Student: The target is a phage tail assembly protein, or perhaps one domain of it. Target sequence: MEKVTVKLSRSYQGHDGTFDSVTLREPTYKEIFIDGLGEPQQWQPAPDGSNVLITLPDVVDDYVRKLAVTPTADNLSTLGVRDALAVGRAVLSFFQELPARETPRTGSSSASDGTQVASS
The binder is a 67-residue minibinder, and it is the first template. Starting binder sequence: DERIRERREFRRLYEQAVLRAFYIKKKIKDEEERERLLEKLVEAYEKKIPSPYRWYFRLYLLAFIAQ

Predicted structure:
Amino acid sequence: MEKVTVKLSRSYQGHDGTFDSVTLREPTYKEIFIDGLGEPQQWQPAPDGSNVLITLPDVVDDYVRKLAVTPTADNLSTLGVRDALAVGRAVLSFFQELPARETPRTGSSSASDGTQVASS
Amino acid sequence: DERIRERREFRRLYEQAVLRAFYIKKKIKDEEERERLLEKLVEAYEKKIPSPYRWYFRLYLLAFIAQ
């Protein structure tokens, strides 16, 4: 089972001691589709015909409540802004459609990828 | 129930606020006027947000504005 650990900018007091990281497990098919939590981001058309990507904070919170394993979500209510957003980004990372954007280019010629994860 | 209504109202207001913030960021070229309008937008919508969601509203809307 894949997990993501978020290193926080400082330590916080939780129910069972201090913590300085949050570990999230990946969501299951059941959680996304059967329980119907859905995707935490959506594209919406703006009035001028462009598109804006909107993060849905209530959906992100649903996922944090389900996915936080260490510590559990009830420890996270006092996170500062920077750390709260970092946890939210970790939730969003489970829904990235383009893992190949991050893949190393085997054969190690590399220049076509700019980062360990930058090219298509 | 009341929790479900609050979540729906939050979502509706949040989506509206993001679209209005997007418009202000895109169309208002004067930096001072843009910042003033965005501050007023945050304040006006925050007052309407159900209490359990105000922290999330401010957190995510300000993050969107800062992009």
């Amino acid at each position: 089972m894949e997990k993501v650990t978020v290193k926080l900018s400082r330590s916080y007091q939780g129910h069972d001691g201090t913590f300085d990281s949050v570990t999230l497990r990946e969501p299951t098919y059941k959680e996304i589709f059967i329980d119907g939590l859905g995707e935490p981001q959506q594209w919406q058309p703006a009035p001028d015909g462009s598109n804006v990507l909107i993060t849905l904070p209530d959906v992100v919170d649903d996922y944090v409540r389900k996915l936080a394993v260490t510590p559990t979500a009830d420890n996270l209510s006092t996170l500062g802004v920077r750390d709260a957003l970092a946890v939210g980004r970790a939730v969003l990372s489970f829904f990235q459609e383009l893992p190949a954007r991050e893949t190393p280019r085997t054969g190690s010629s590399s220049a076509s990828d700019g980062t360990q994860v930058a090219s298509s | 129930d009341e929790r479900i209504r609050e979540r729906r109202e939050f979502r509706r207001l949040y989506e509206q606020a993001v679209l209005r913030a997007f418009y202000i960021k895109k169309k208002i070229k004067d930096e001072e006027e843009r910042e003033r309008l965005l501050e007023k937008l945050v304040e006006a919508y925050e007052k309407k947000i159900p209490s359990p969601y105000r922290w999330y509203f401010r957190l995510y809307l300000l993050a969107f504005i800062a992009q």
What does the site look like?

Tutor: It has a greasy part and an acidic part. Target V52, I54 and P57 form one nonpolar stretch, and V81, A84 and L85 form another. Target D58, D61 and D62 supply negative charge, with D48 at the far end. Binder helix 1 runs along the strands and the acids: R7 and R11 form salt bridges, F10, Y14, V18, L19 and F22 make nonpolar contacts, and K26 reaches D48. Helix 3 adds W55, Y56, L59, Y60, A63 and F64. Structures and binding effects alike are computed estimates, and only experiments could confirm them.

Student: Round one changes four helix 1 residues together: R7Y/R11K/E15L/L19Y. R7 pairs with target D58 and D62, R11 pairs with D58, E15 hydrogen-bonds to Q44, and L19 touches I54. What happens?

Tutor: The set is predicted to be strongly damaging, so the template stays. The model finds no reliable placement for the new side chains. Y7 has no positive charge to offer D58 and D62, which probably hurts, but four changes share the blame.

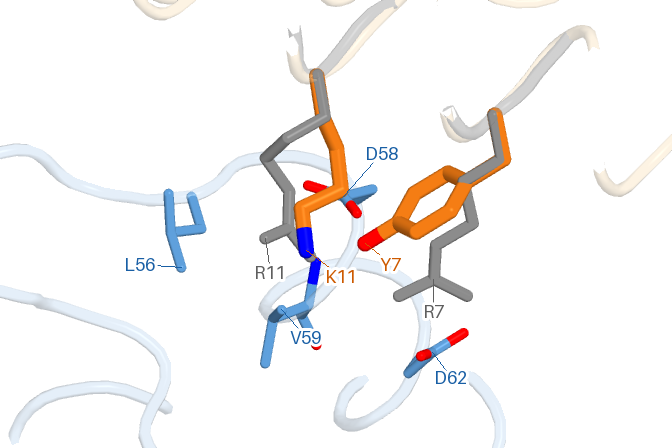
R7Y and R11K near target L56, D58, V59 and D62, with the old side chain gray, the new one orange and the target's residues blue. Dashes in these pictures mark polar contacts in a single prediction; the text follows the consensus of the predictions, so the two can differ.

Student: Round two is R7N/R11L, at the same two arginines. How does the template cope without both charges?

Tutor: Badly: a strongly damaging effect is predicted, and the template is kept. Neither N7 nor L11 has a dependable modelled position. Both replacements are uncharged, so the likely problem is that the target's aspartates lose their positive partners. The pair doesn't show which arginine matters more.

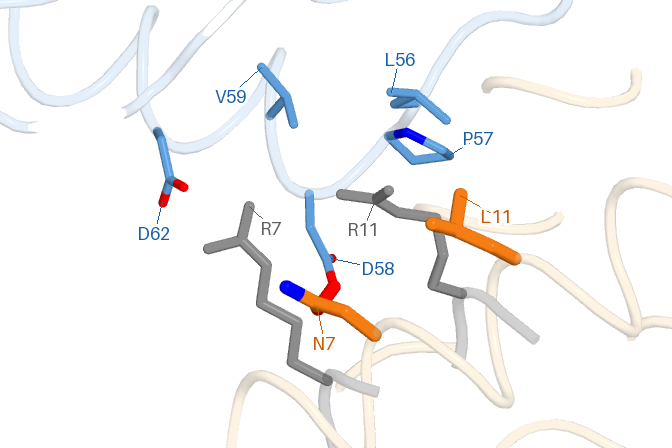
R7N and R11L beside target L56, P57, D58, V59 and D62.

Student: Round three is V18I/F64R. V18, on helix 1, touches target I54, while F64, on helix 3, lies against V52. Does this pair work?

Tutor: No, it is predicted to be strongly damaging, and the template is unchanged. The variant's contacts can't be read with confidence. V18I is a mild change in size, whereas F64R puts a charge where an aromatic ring met a valine. That makes F64R the likelier culprit, though neither is tested alone.

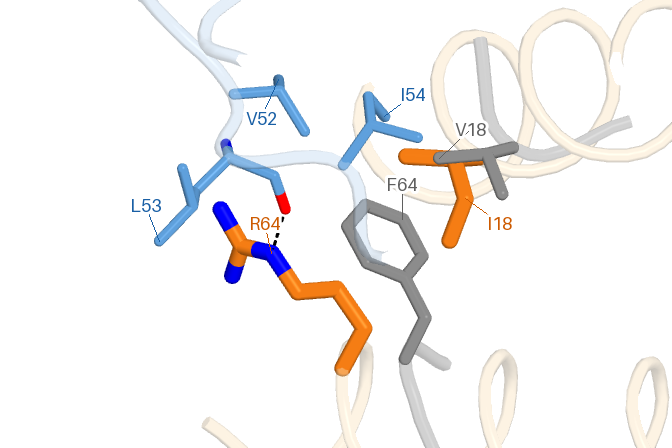
F64R and V18I near target V52, L53 and I54.

Student: Round four is R11Y/F22M/K26R/W55L. F22 covers target A46 and V52, K26 pairs with D48 and hydrogen-bonds to S50, and W55 on helix 3 leans on A84. What is the verdict?

Tutor: Strongly damaging, by prediction, so nothing carries forward. No trustworthy interface emerges for the four new residues. K26R keeps its charge, but R11Y loses the one facing D58, a plausible weakness. The other changes may contribute too.

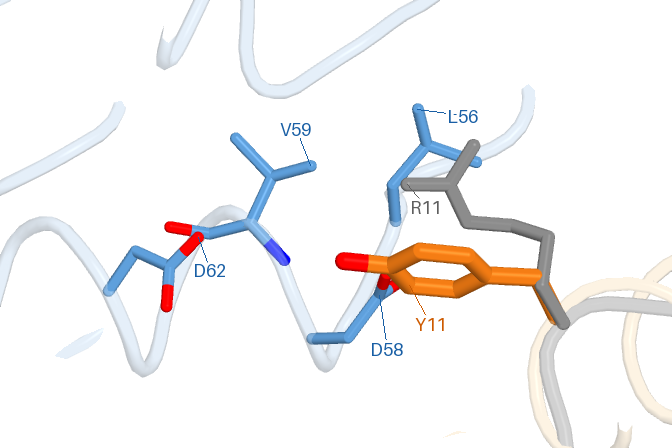
R11Y near target L56, D58, V59 and D62.

Student: Round five is K26I/F64S. One end of the site loses a charge and the other loses a ring. Is that acceptable?

Tutor: The prediction is again strongly damaging, and the template stands. Neither new side chain is placed with confidence. Isoleucine can't pair with target D48, and serine is small and polar where F64 met V52. Either loss could matter, and the round can't separate them.

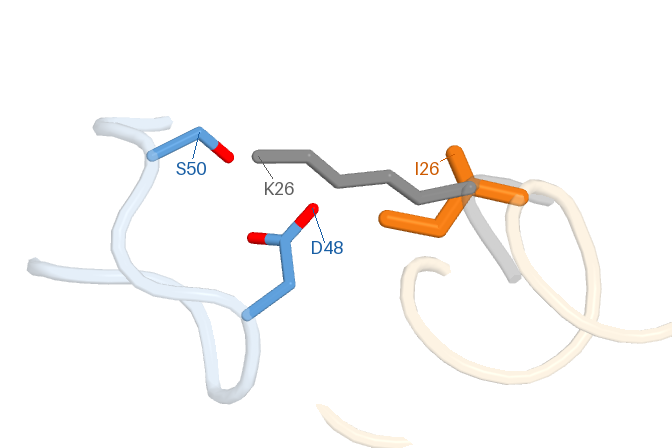
K26I near target D48 and S50.

Student: Round six is Y14R/L19K, in the middle of helix 1. Y14 sits against target I54 and P57, and L19 against I54. Can charges work there?

Tutor: Not according to the model, which predicts a strongly damaging effect. The template remains. The new contacts are unresolved, but two positive charges probably suit a nonpolar surface around I54 poorly.

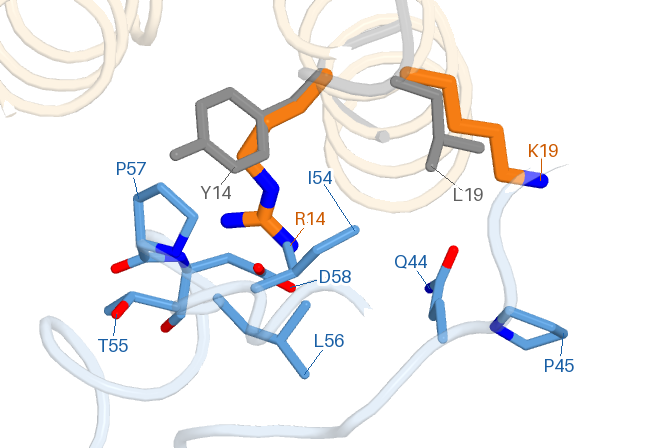
Y14R and L19K near target Q44, P45, I54, T55, L56, P57 and D58.

Student: Round seven is L19F/L59N. L59, on helix 3, fits against target V81 and L85. What do the two changes do together?

Tutor: They are predicted to be strongly damaging, so the template is kept, and this time the contacts are readable. F19 spreads over target Q44, P45, A46 and I54, more than L19 reaches. N59 keeps V81 but loses L85, and K26 loses its hydrogen bond to S50. A polar amide probably suits the V81/L85 patch poorly, though L19F isn't cleared.

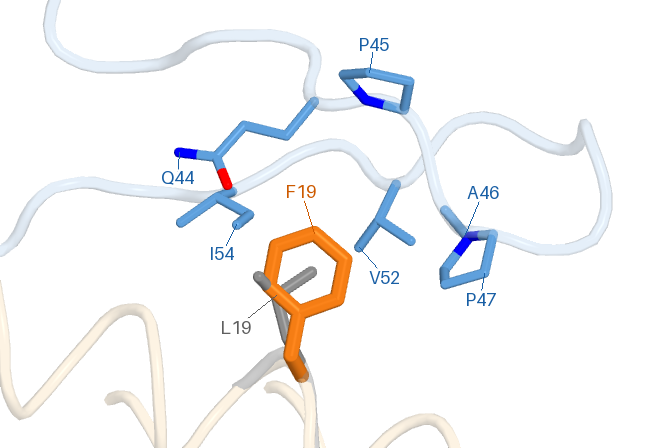
L19F near target Q44, P45, A46, P47, V52 and I54.

Student: Round eight is R11L/Y14T. The first gives up a salt bridge to D58, and the second shrinks an aromatic residue. Does the interface hold?

Tutor: A strongly damaging result is predicted, and the template doesn't move. The modelled pose is too uncertain to compare contacts. L11 lacks charge and T14 is much smaller than tyrosine, so lost pairing and lost coverage are both reasonable suspects.

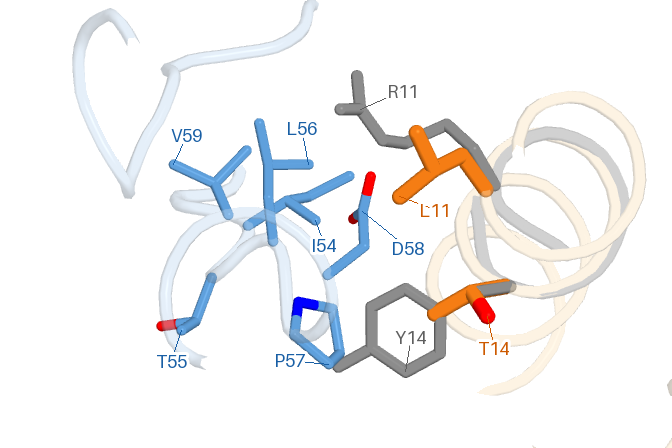
R11L and Y14T near target I54, T55, L56, P57, D58 and V59.

Student: Round nine is V18A/F64K, the same positions as round three. How does this version fare?

Tutor: It is strongly damaging in the predictions too, and the template stays put. Again the variant has no well-defined contacts. A18 is smaller than valine, and K64 brings a charge towards target V52, which probably fits that nonpolar neighbour badly. The two effects remain tangled.

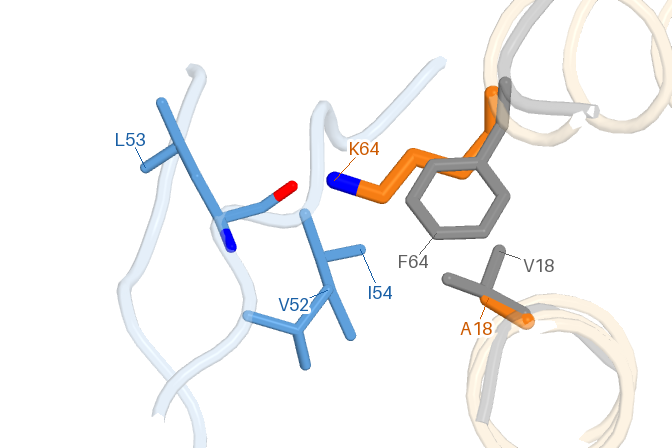
F64K and V18A near target V52, L53 and I54.

Student: Round ten is E15I/F22H/K26R/W55Y. That touches the Q44 contact, the A46/V52 cover, the D48 salt bridge and the A84 contact. What comes of it?

Tutor: The set is predicted to be advantageous and becomes the new template. I15 trades a hydrogen bond for contacts with target Q44, I54 and L56. H22 keeps V52, drops A46 and hydrogen-bonds to S50. R26 keeps the D48 salt bridge but not the S50 bond, and Y55 only grazes L79 and A84. The extra nonpolar contact at I15 may help, but the gain belongs to the set.

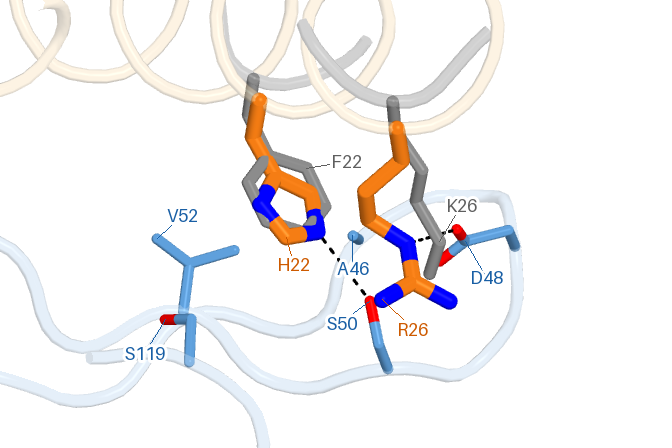
F22H and K26R near target A46, D48, S50, V52 and S119.

Student: Round eleven is I15R/H22F, which restores the phenylalanine at 22 and puts a charge at 15. Is that better than the new template?

Tutor: It is predicted to be damaging, though less severely than the earlier failures, so the template stays. R15 hydrogen-bonds to target Q42 and Q44 but gives up I54 and L56. F22 regains A46 and loses the S50 bond, and L19 swaps V52 and I54 for Q44. The lost nonpolar contact is a likely cause, with the two changes unseparated.

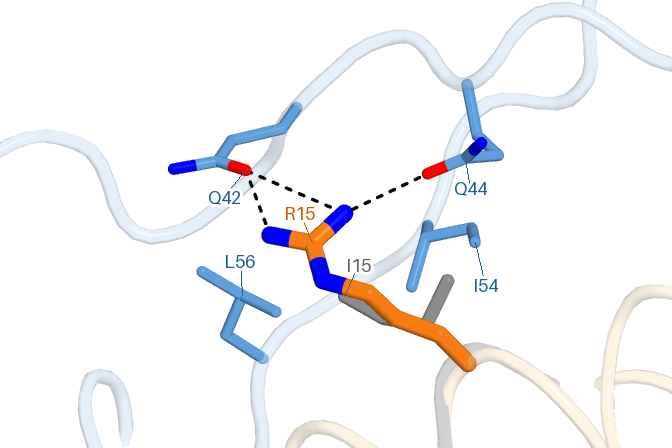
I15R near target Q42, Q44, I54 and L56.

Student: Round twelve is Y23M/Y56A. Y23 has no steady contact, while Y56, on helix 3, touches target D61 and hydrogen-bonds to it. Is that bond worth keeping?

Tutor: The pair is predicted to be advantageous and is carried forward, so the bond doesn't look essential. M23 now rests against target P47 and D48, while A56 just brushes P57. The new contact at 23 may outweigh the loss at 56, but neither change is isolated.

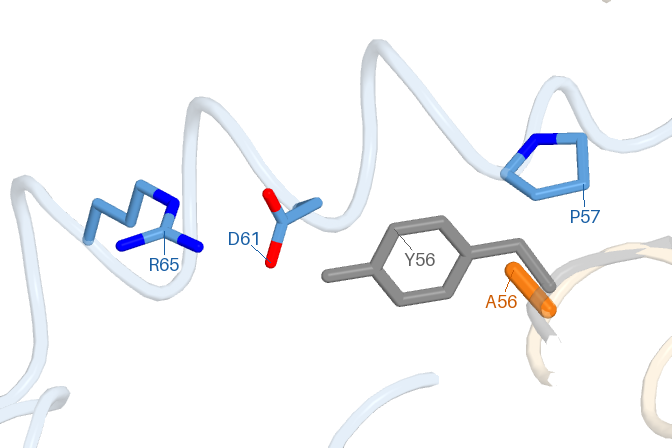
Y56A near target P57, D61 and R65.

Student: Round thirteen is R7K/M23D/Y55M/L59K, built on that template. R7K keeps its charge. Is that enough?

Tutor: No, the combination is predicted to be strongly damaging, and the template is retained. K7 still touches D58 but pairs only with D62. D23 loses P47 and D48, M55 has no steady contact, and K59 touches V81 and A84 instead of V81 and L85. A negative charge near D48 and a positive one in a nonpolar patch are both plausible faults.

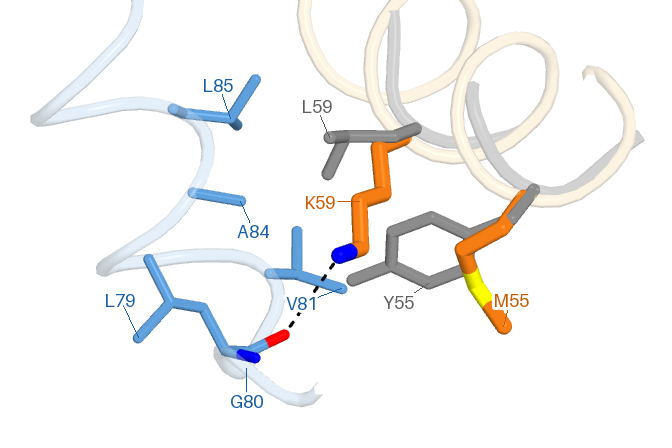
L59K and Y55M near target L79, G80, V81, A84 and L85.

Student: Round fourteen is D1S/A56L. Residue 1 is in a loop and touches nothing, while 56 is the alanine just installed. Does a larger residue help?

Tutor: The pair is predicted to be advantageous and becomes the template. L56 settles against target P57 and D61, L19 adds A46, and Y60 adds V60. Leucine's larger nonpolar side chain probably fills space that alanine leaves open. S1 makes no steady contact, so the contacts don't explain any share it has.

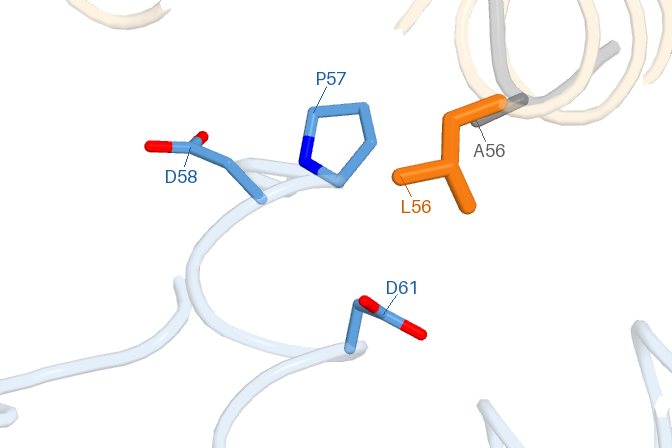
A56L near target P57, D58 and D61.

Student: Round fifteen is I15V/R26H. One trims a nonpolar residue, and the other replaces the partner of D48. What does that cost?

Tutor: Almost nothing: the pair is predicted to be tolerated, with about the same result, so the template is kept. V15 holds target Q44 but loses L56, and H26 loses the D48 salt bridge. Meanwhile H22 gains a hydrogen bond to D48, which may compensate.

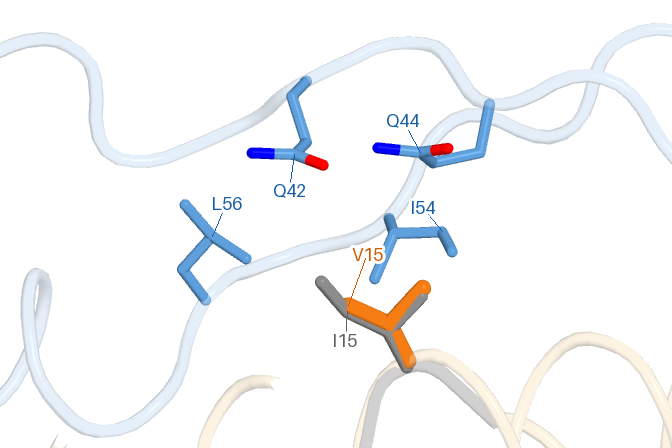
I15V near target Q42, Q44, I54 and L56.

Student: Round sixteen is F10Y/L59G. F10 lies against target P57 and D58, and L59 against V81 and L85. Can both give way?

Tutor: They can't, by this prediction: the effect is strongly damaging, and the template stays. Y10 has no steady contact, G59 scarcely reaches V81 and L85, and Y60 loses V60, although I15 gains I54. Glycine has no side chain to cover the patch, a probable weakness alongside the lost contact at 10.

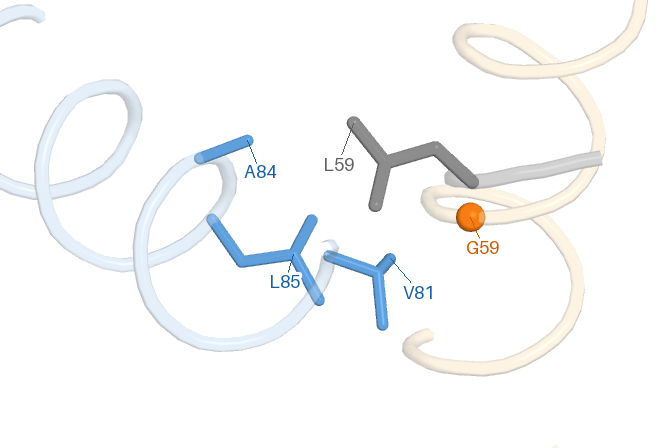
L59G near target V81, A84 and L85.

Student: So which design ends up best?

Tutor: The round fourteen template, predicted to be strongly advantageous over the start. It carries D1S, E15I, F22H, Y23M, K26R, W55Y and Y56L. Final binder sequence: SERIRERREFRRLYIQAVLRAHMIKRKIKDEEERERLLEKLVEAYEKKIPSPYRYLFRLYLLAFIAQ

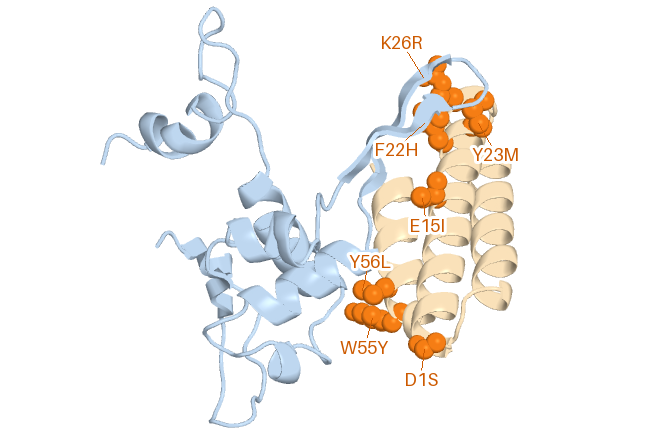
The whole final complex, with the target pale blue, the binder pale orange and the side chains that differ from the start shown as orange spheres.

Student: What does this target want from a binder?

Tutor: The predictions favor arginine at 7 and 11, facing target D58 and D62. Every set that alters either one fails, even with lysine, though always alongside other changes. Along helix 1, they favor keeping F10, Y14, V18 and L19 against I54, P57 and their neighbours. Position 15 suits a nonpolar residue such as isoleucine or valine once the template has changed, while arginine there looks worse.

At the D48 end, histidine at 22, methionine at 23 and arginine at 26 work together, though 26 has some freedom. On helix 3, leucine at 56 looks better than alanine, and L59 should stay nonpolar and large enough to cover V81 and L85. F64 should stay aromatic beside V52, since arginine, serine and lysine all appear in failed sets. Y60 and A63 also make contacts, but they are never varied.

Avoid stripping the positive charges that face the aspartates, and avoid placing charged, polar or very small residues against the nonpolar patches. Most changes come in groups, so these are leanings, not proof about single residues.